# Designing an antibody against an LprI-like domain from Acinetobacter

The target is the lysozyme inhibitor LprI-like N-terminal domain-containing protein from Acinetobacter; the sequence shown may be only one domain of it.

Target sequence: MAYKFWGMSVALLLPILPMQTQAMGYSSNYAVCMSSAGISNNNSASCMSDELKAQDKRVKSYFNIILSQYTADERKAKKKTQKQWFDFRDKSCDENNQSISIAHKSRYLSCALKMTVQHGNMLEKQSYRYR

The site combines helical residues (Ser68, Gln69, Ala72, Asp73, Glu74, Arg75, Lys79, Arg129 and Tyr130) with a short loop, Tyr70 and Thr71. It offers acidic, basic and aromatic groups close together.

The binder is an antibody Fv, with a heavy chain (H:) and a light chain (L:). Each chain is numbered sequentially from its first residue.

Starting design: VH: EVQLQQSGAELVKPGASVKLSCTASGFSITDGSMHWVKQRPEQGLEWIGRILPSEGDIKYDPKFQGKATITADTSSNTAYLQLSSLTSEDTAVYYCARLINRKYWGQGTTLTVSS VL: DIVLTQSQKFMSTSVGDRVSVTCKASQNIDNWLAWYQQKPGQSPKALIYSASNRYSGVPDRFTGSGSGTDFTLTISNVQSEDLAEYFCQQSYSSLITFGGGTKLEIK

Predicted complex (target, then binder):
Amino acid sequence: MAYKFWGMSVALLLPILPMQTQAMGYSSNYAVCMSSAGISNNNSASCMSDELKAQDKRVKSYFNIILSQYTADERKAKKKTQKQWFDFRDKSCDENNQSISIAHKSRYLSCALKMTVQHGNMLEKQSYRYR
Amino acid sequence: EVQLQQSGAELVKPGASVKLSCTASGFSITDGSMHWVKQRPEQGLEWIGRILPSEGDIKYDPKFQGKATITADTSSNTAYLQLSSLTSEDTAVYYCARLINRKYWGQGTTLTVSS
Amino acid sequence: DIVLTQSQKFMSTSVGDRVSVTCKASQNIDNWLAWYQQKPGQSPKALIYSASNRYSGVPDRFTGSGSGTDFTLTISNVQSEDLAEYFCQQSYSSLITFGGGTKLEIK
């Protein structure tokens, strides 16, 4: 069983795999960006940074739908908890490392992005109850 | 099409307990909070409490702590109000309602507590 | 504990008149106030949310105004079917409260 030329690599040009990333909560733009970045650490870090901004916006969108079911004082408490979650994310992802290297930036962005996508997926599930 | 259908009138003796029901149609009770309100002619509208079935969270006005128990059954799309140790002060019309995002009221259930 | 005070318990008016029902909150509730109409023998019906927004199907003659602590429901061109009790409700606090009500009679 010696075929080093698997034509299967050509069959992977279809963007079906990026659709699985979208189903896990990542945007289709992120999948395209990461594919185009290839082996470049600067380009992949840029993709992660842009996706983190998009995921922050996604989190806030689902959070606002959830808020519609609460009184004003209950919304205030929920907003405080959400802010505390963002602070926890940044501390957990080693924001205290003051290195400005691309390696540190990539570790922070990868960690923060994963946490934020998971949080957004949880809020998405909750938001379906209030749609 | 949205409707809150409450159980029928009740005539009960002092000291008994009663369980009133409120069945939603046209929406799921998990879509928000369900509230219970007491109305007596001279006392106006008194908020008893609410349940948020999606979170299992229940809140009462302190005046009804120990008197009222609010529950929900999501499979039957029904909220319940149980009142214990009934006295003549519990004679009232009881409403279930949505009071936050959407504002719908049931038709009311008359409870009479009489010897 | 947000107290809503409707200082007029009873009001009497004639068809075609303009009346104002007031509601005063014991603290600032921004615009988190609703108005209800309850006709005799019926359950309450929502008229106004967020102090000034009419629900679908509510006639234009019903207007809500105010913010903070002082709120008004104005009924212009009063009709005979407006015979009802009117309540304010706040949803600023998780402890929901209602005003004491204002009974409107139509002559």

In the starting model, H:Arg50 formed a salt bridge with target Glu74, while H:Leu52 and H:Ile100 covered target Tyr70. The light chain lay along target residues 71 to 75. The structures and the binding effects described here were all computed, not measured, and any of them could be mistaken.

## 1. L:Y92H/L:I96L

Let's talk about L:Y92H/L:I96L. The pair was predicted to hurt binding to the target. Both positions are in CDR-L3. L:Tyr92 had made backbone-to-backbone hydrogen bonds with target Ala72 and Asp73 and rested against Ala72; L:Ile96 only grazed Thr71. The variant's pose was too uncertain to show what replaced these contacts. Histidine is smaller and more polar than tyrosine, so it may have covered Ala72 less well, but the two substitutions can't be separated. The starting design remained the best design so far.

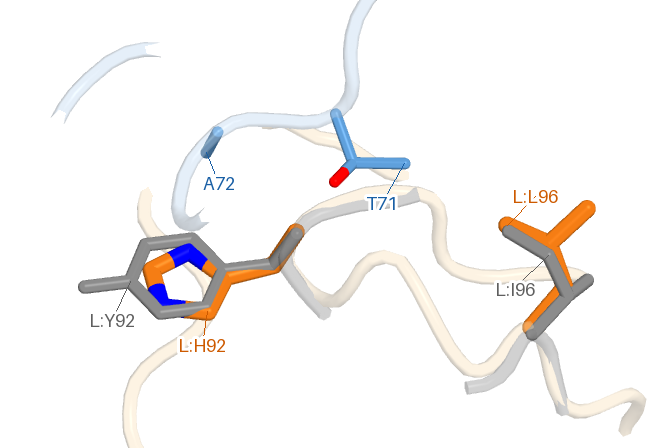
L:Y92H/L:I96L placed in the earlier design's pose, near target Thr71 and Ala72, with the old side chains gray, the new ones orange and the target's residues blue. Dashes in these pictures mark polar contacts in a single prediction; a bond that most other predictions lack is treated as absent in the text.

## 2. L:S94D

Once L:S94D was introduced, the interaction between this binder and the target was predicted to weaken greatly. In CDR-L3, the backbone of L:Ser94 had hydrogen-bonded to target Thr71 and Asp73, and the residue also touched Glu74. The new contacts couldn't be modelled reliably. A likely reason is charge: the substitution put an acid beside two target acids, Asp73 and Glu74. The starting design was kept.

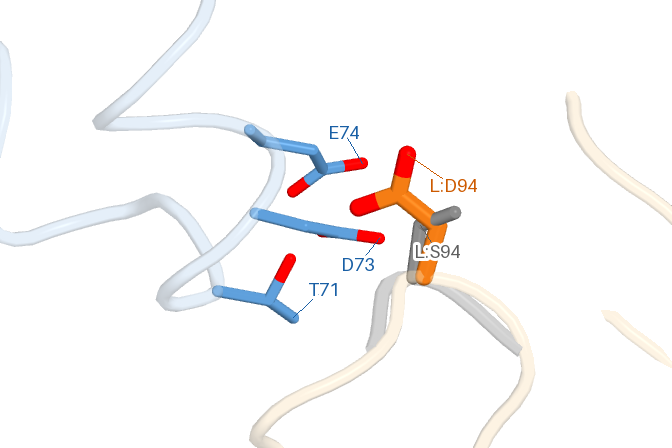
L:S94D placed in the earlier design's pose, near target Thr71, Asp73 and Glu74.

## 3. L:S93R/L:S94H

Re: L:S93R/L:S94H on this binder, it was predicted to bind the target about as tightly as the best design so far. L:Ser93 had made only slight contact with target Thr71 and Asp73, whereas L:Arg93 lay against Asp73. L:His94 kept the backbone hydrogen bonds to Thr71 and Asp73 and the contact with Glu74, and added a hydrogen bond to Asp73. Elsewhere, H:Glu55 gained a hydrogen bond to Tyr130. Basic arginine and polar histidine plausibly suit this acidic patch, though the extra contacts brought no predicted gain. The starting design still stood.

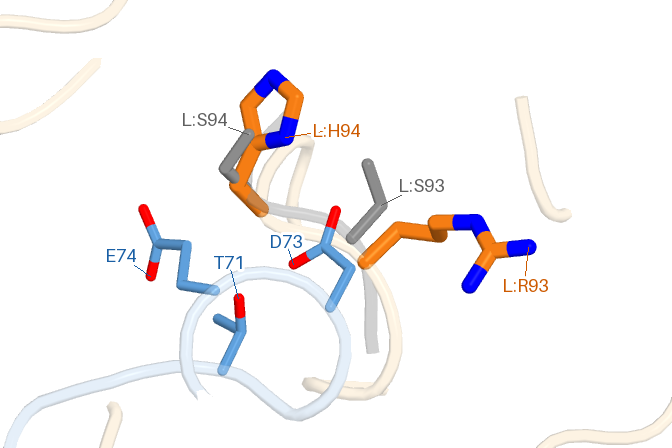
L:S93R/L:S94H beside target Thr71, Asp73 and Glu74.

## 4. L:S93P/L:I96L

In the L:S93P/L:I96L variant, recognition of the target was predicted to be far poorer than in the best design so far. Both CDR-L3 residues had touched the target only lightly, L:Ser93 at Thr71 and Asp73 and L:Ile96 at Thr71. No dependable pose showed their new contacts. Proline is rigid, so it may have disturbed a loop whose backbone does much of the bonding, but L:I96L was present too and the blame can't be assigned. The starting design was carried forward.

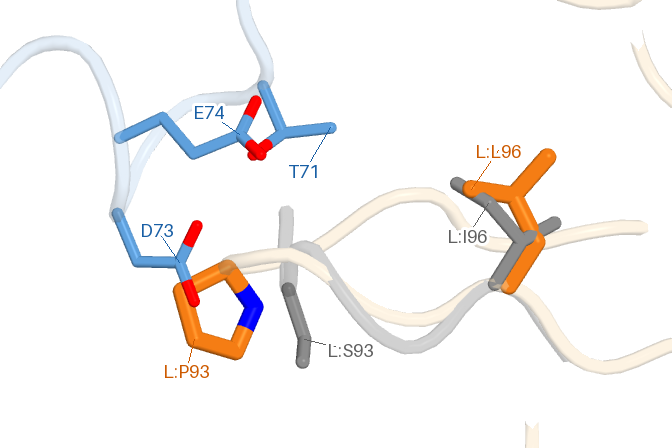
L:S93P/L:I96L placed in the earlier design's pose, near target Thr71, Asp73 and Glu74.

## 5. H:L52F

For the H:L52F variant, we'd expect binding to be stronger than that of the best design so far. H:Leu52, in CDR-H2, had rested against target Tyr70. H:Phe52 covered both Gln69 and Tyr70, and H:Asn101 gained contact with Ser68. The larger, aromatic side chain probably suits the exposed ring of Tyr70 better than leucine did. This design became the best so far, and later substitutions were made on it.

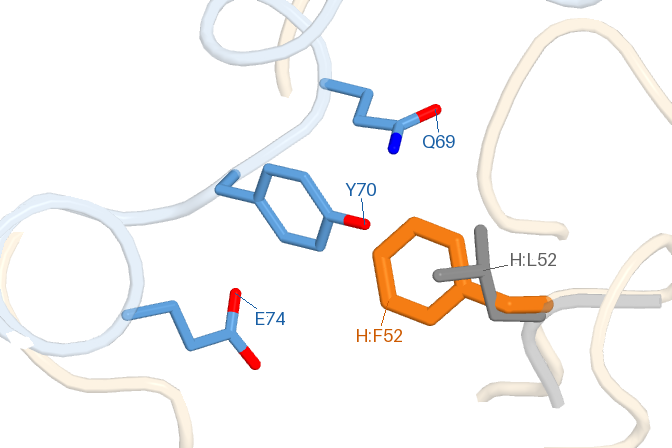
H:L52F beside target Gln69, Tyr70 and Glu74.

## 6. H:I100V/L:W32Y

Let's talk about H:I100V/L:W32Y. Together, these substitutions were predicted to leave binding to the target about the same. In CDR-H3, H:Val100 kept the contacts of H:Ile100 with target Gln69, Tyr70 and Thr71. In CDR-L1, L:Trp32 had touched Thr71, Ala72 and Arg75; L:Tyr32 gave up Thr71 but gained a hydrogen bond to Arg75. H:Arg98 also gained a hydrogen bond to Gln69. Valine is only slightly smaller than isoleucine and equally greasy, which may be why so little changed there. The H:L52F design remained the best so far.

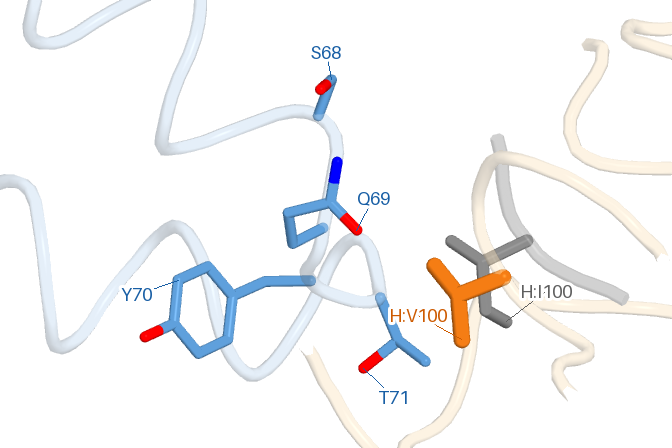
H:I100V, from the H:I100V/L:W32Y design, beside target Ser68, Gln69, Tyr70 and Thr71.

## 7. H:S54D/H:I100L

Once H:S54D/H:I100L was introduced, the interaction between this binder and the target was predicted to weaken. H:Ser54, in CDR-H2, had been only marginally in contact with target Arg129 and Tyr130, while H:Asp54 formed a salt bridge with Arg129. H:Leu100 kept the contacts of H:Ile100 with Gln69, Tyr70 and Thr71. Against that, the backbone of L:Ser94 lost its hydrogen bond to Asp73. Leucine's different shape may have fitted less well, but neither substitution was tested alone. The H:L52F design was kept.

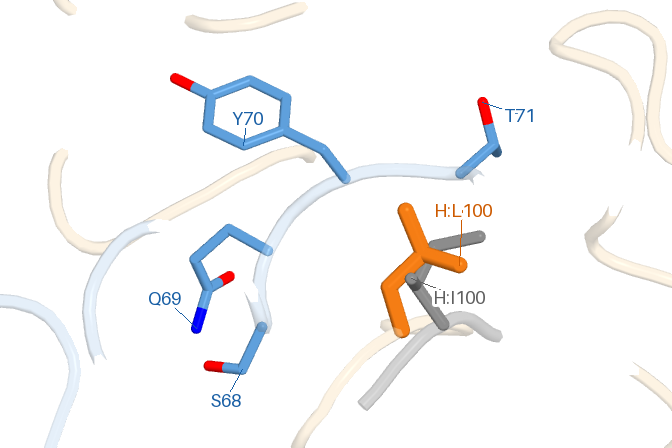
H:I100L, from the H:S54D/H:I100L design, beside target Ser68, Gln69, Tyr70 and Thr71.

## 8. H:I100V/L:Y55A

Re: H:I100V/L:Y55A on this binder, it was predicted to bind the target much as the best design so far did. H:Val100 again held the contacts of H:Ile100 with target Gln69, Tyr70 and Thr71. L:Tyr55, in CDR-L2, had no lasting contact with the target, and neither did L:Ala55. Removing a large side chain probably cost little because it wasn't at the interface. The H:L52F design stayed in place.

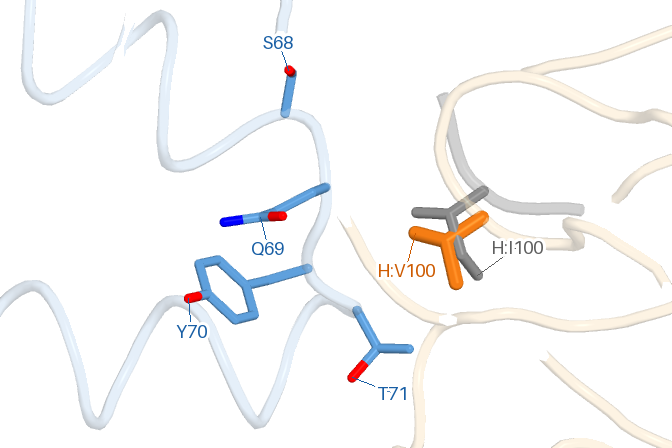
H:I100V, from the H:I100V/L:Y55A design, beside target Ser68, Gln69, Tyr70 and Thr71.

## 9. H:K103F/L:W32Y

In the H:K103F/L:W32Y variant, recognition of the target was predicted to be greatly improved over the best design so far. Residue H:103, in CDR-H3, had no lasting target contact as either lysine or phenylalanine. L:Tyr32 kept target Ala72 and Arg75 but lost Thr71. The larger changes came elsewhere: H:Asp31 gained a salt bridge with Arg129 and a backbone hydrogen bond to Tyr130, and H:Phe52 reached Glu74. In exchange, H:Glu55 lost its hydrogen bond to Tyr70, and H:Ile100 left Gln69 and Tyr70. H:Phe103 may have acted indirectly, through the shape of its loop, but the pair's gain can't be divided. This design became the best so far.

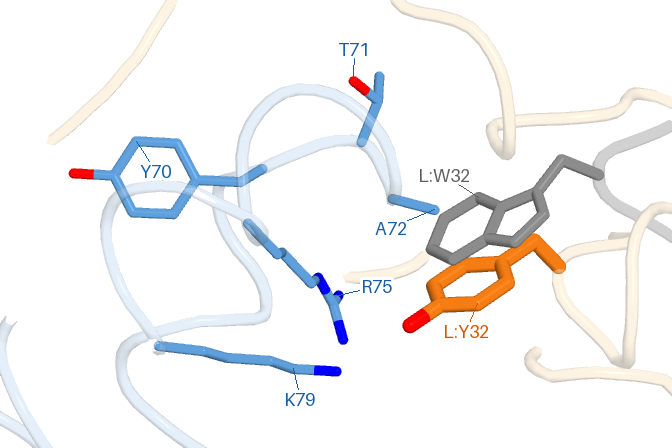
L:W32Y, from the H:K103F/L:W32Y design, beside target Tyr70, Thr71, Ala72, Arg75 and Lys79.

## 10. H:D31F

For the H:D31F variant, we'd expect binding to be on par with that of the best design so far. In CDR-H1, H:Asp31 had touched target Arg129 and Tyr130, with a salt bridge to the first and a backbone hydrogen bond to the second. H:Phe31 lost both bonds but still covered both residues, and L:Ser94 gained a hydrogen bond to Asp73. Aromatic contact may have made up for the lost charge pairing. The H:K103F/L:W32Y design remained the best so far.

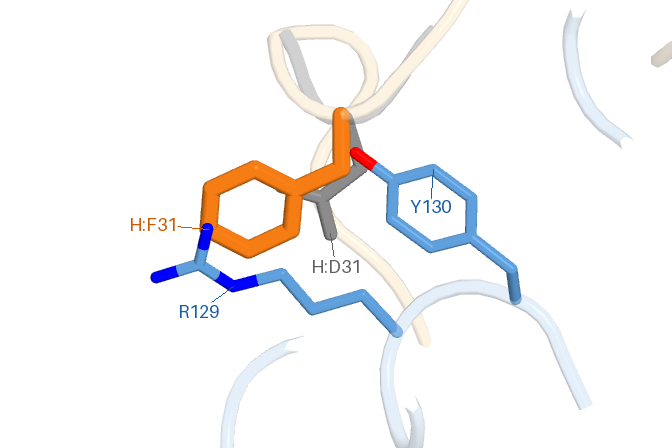
H:D31F beside target Arg129 and Tyr130.

## 11. H:F52H/H:N101Y

Let's talk about H:F52H/H:N101Y. The pair was predicted to hurt binding to the target badly. H:Phe52 had covered target Tyr70 and Glu74; H:His52 kept only Tyr70. In CDR-H3, H:Tyr101 preserved the contact and backbone-to-backbone hydrogen bond with Ser68 but lost the hydrogen bond H:Asn101 had made to Arg75. New bonds appeared from the H:Ser33 side chain to the backbone of Gln69, and from H:Glu55 to Tyr70 and, as a salt bridge, to Lys78. They evidently didn't compensate. Histidine offers less greasy surface than phenylalanine, a possible cause, though the two substitutions came together. The previous best was kept.

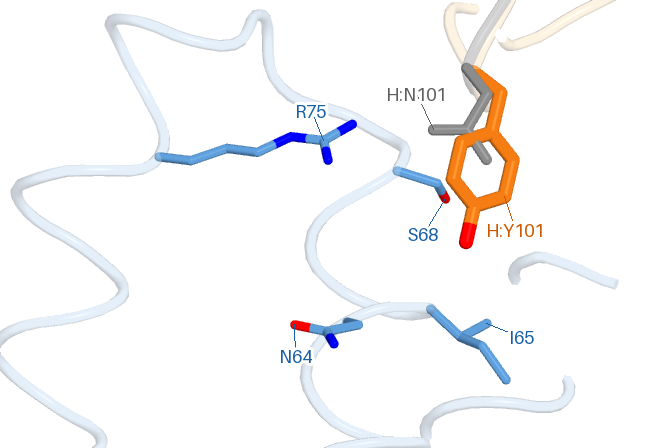
H:N101Y, from the H:F52H/H:N101Y design, beside target Asn64, Ile65, Ser68 and Arg75.

## 12. H:F103P

Once H:F103P was introduced, the interaction between this binder and the target was predicted to weaken greatly. Neither H:Phe103 nor H:Pro103 had lasting contact with the target, yet their neighbors in CDR-H3 shifted. The side chain of H:Arg98 lost its hydrogen bond to the backbone of target Arg129, and H:Leu99 left Gln69 and Tyr70. H:Glu55 gained a hydrogen bond to Tyr70 and a salt bridge with Lys78, and H:Ile100 regained Gln69. Rigid proline probably reshaped the loop unfavorably. The H:K103F/L:W32Y design stood.

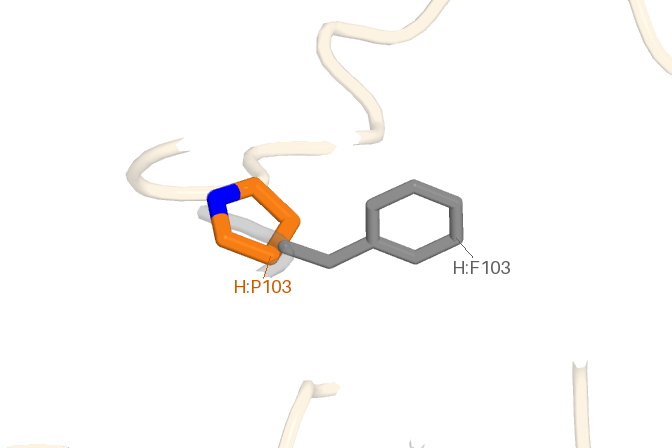
H:F103P in CDR-H3, with no target residue close enough to be drawn.

## 13. L:Y32F

Re: L:Y32F on this binder, it was predicted to bind the target about as well as the best design so far. L:Phe32 kept the contacts of L:Tyr32 with target Ala72 and Arg75, and L:Ser94 gained a hydrogen bond to Asp73. The two side chains differ only by a hydroxyl, so the aromatic ring probably matters more here than that polar group. The best design so far didn't change.

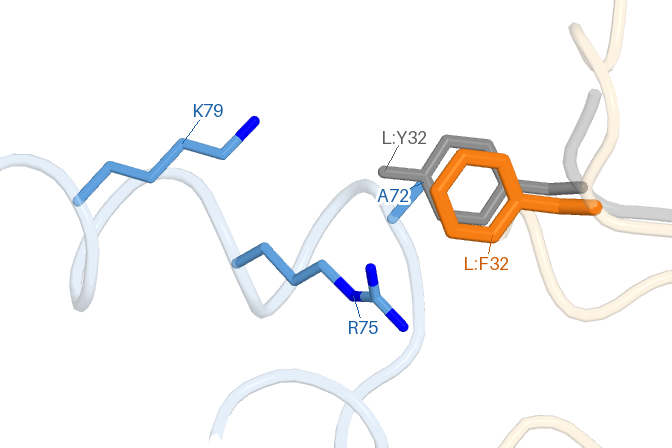
L:Y32F beside target Ala72, Arg75 and Lys79.

## 14. H:S33T

In the H:S33T variant, recognition of the target was predicted to be poorer than in the best design so far. In CDR-H1, both H:Ser33 and H:Thr33 made only marginal contact with target Gln69. The visible loss was at H:Phe52, which no longer touched Glu74. Threonine's added bulk may have nudged that neighboring contact away. The H:K103F/L:W32Y design was retained.

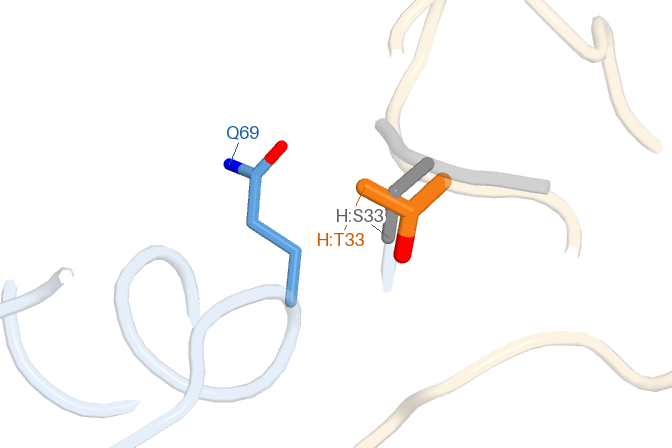
H:S33T beside target Gln69.

## 15. L:S93K/L:S94I

For the L:S93K/L:S94I variant, we'd expect binding to be weaker than that of the best design so far. L:Lys93 touched target Thr71 and Asp73 as lightly as L:Ser93 had. L:Ile94 kept the backbone hydrogen bond to Asp73 but lost contact with Glu74, which H:Phe52 also gave up. Greasy isoleucine is a poor match for an acidic surface, a plausible reason, although L:S93K wasn't tested separately. The previous best was carried forward.

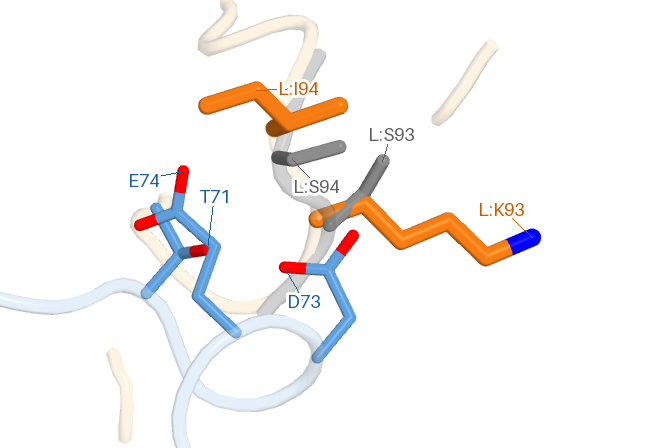
L:S93K/L:S94I beside target Thr71, Asp73 and Glu74.

## 16. H:N101D

Let's talk about H:N101D. It was predicted to hurt binding to the target. H:Asp101 kept the contact and backbone-to-backbone hydrogen bond with target Ser68, and replaced the hydrogen bond to Arg75 with a salt bridge. On paper that looks like a fair trade, and the contacts don't explain the loss. The best design so far kept H:Asn101.

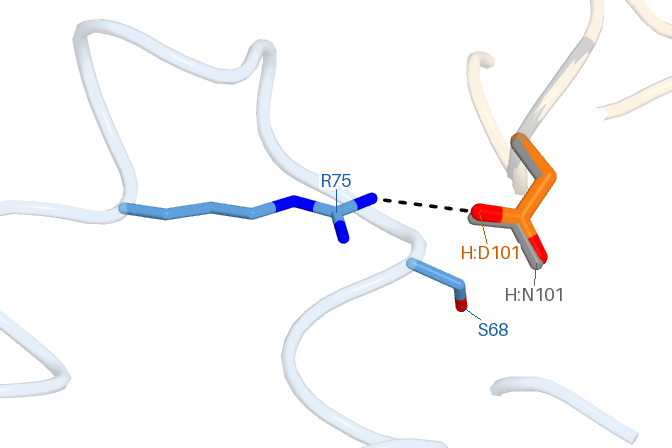
H:N101D beside target Ser68 and Arg75.

## 17. H:G32Y

Once H:G32Y was introduced, the interaction between this binder and the target was predicted to weaken greatly. In CDR-H1, H:Gly32 had only brushed target Gln69, and H:Tyr32 only brushed Arg129. Around it, H:Phe52 exchanged Glu74 for Gln69, H:Ile100 gained Gln69 and Tyr70, H:Leu99 lost Gln69, and the H:Arg98 side chain lost its hydrogen bond to the backbone of Arg129. A bulky ring in place of glycine probably forced these neighbors to rearrange. The substitution wasn't carried forward.

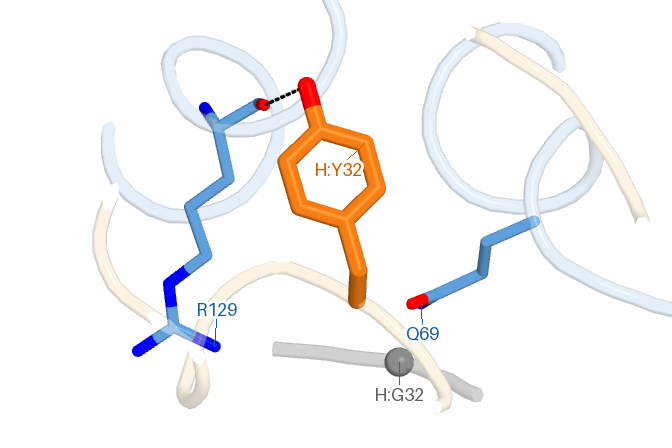
H:G32Y beside target Gln69 and Arg129.

## The overall best design

The overall best was the H:K103F/L:W32Y design, which also carried H:L52F. Its binding was predicted to be far stronger than the starting design's, with moderate confidence in the modelled interface.

Final design: VH: EVQLQQSGAELVKPGASVKLSCTASGFSITDGSMHWVKQRPEQGLEWIGRIFPSEGDIKYDPKFQGKATITADTSSNTAYLQLSSLTSEDTAVYYCARLINRFYWGQGTTLTVSS VL: DIVLTQSQKFMSTSVGDRVSVTCKASQNIDNYLAWYQQKPGQSPKALIYSASNRYSGVPDRFTGSGSGTDFTLTISNVQSEDLAEYFCQQSYSSLITFGGGTKLEIK

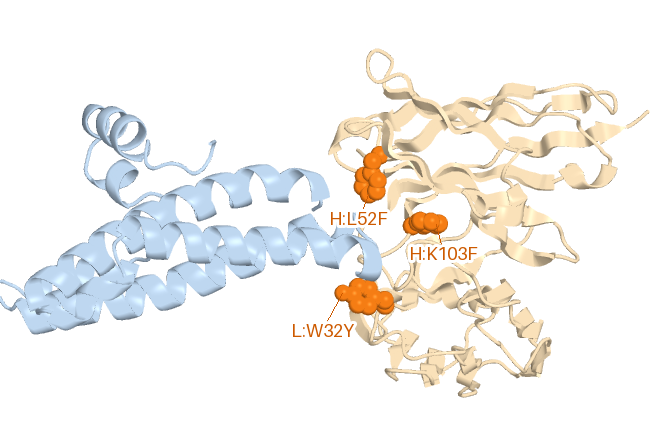
The whole final complex, with the target pale blue, the binder pale orange and the side chains that differ from the start shown as orange spheres.

## What this target wants from a binder

The predictions favor a large aromatic side chain at H:52, against target Tyr70 and Glu74: phenylalanine improved on leucine, while histidine appeared only in a much weaker pair. At L:32 an aromatic ring over Ala72 and Arg75 seems sufficient, since tyrosine and phenylalanine were equivalent in the best design.

Beside Asp73 and Glu74, the predictions favor small or polar residues at L:94. Aspartate alone was strongly unfavorable there, isoleucine fared poorly in a pair, and histidine was tolerated alongside L:Arg93. H:Arg50, never varied, supplied a fitting positive charge for Glu74. The backbone bonds of L:Ser91 and L:Tyr92 to the target also argue for leaving the shape of CDR-L3 alone.

In CDR-H3, asparagine at H:101 was preferred to aspartate, for reasons the contacts don't reveal. Phenylalanine at H:103 was strongly preferred to proline despite lacking lasting target contact, so residues behind the interface deserve care. H:100 accepted valine in two neutral pairs. In CDR-H1, the predictions favor keeping glycine at H:32 and serine at H:33, whereas H:31 accepted either an acid facing Arg129 or an aromatic ring.

What to avoid, then, is added acid near Asp73 and Glu74, bulk at H:32 and H:33, and proline at H:103, with a more tentative warning about proline at L:93. An extra salt bridge is no guarantee: several weaker designs gained one.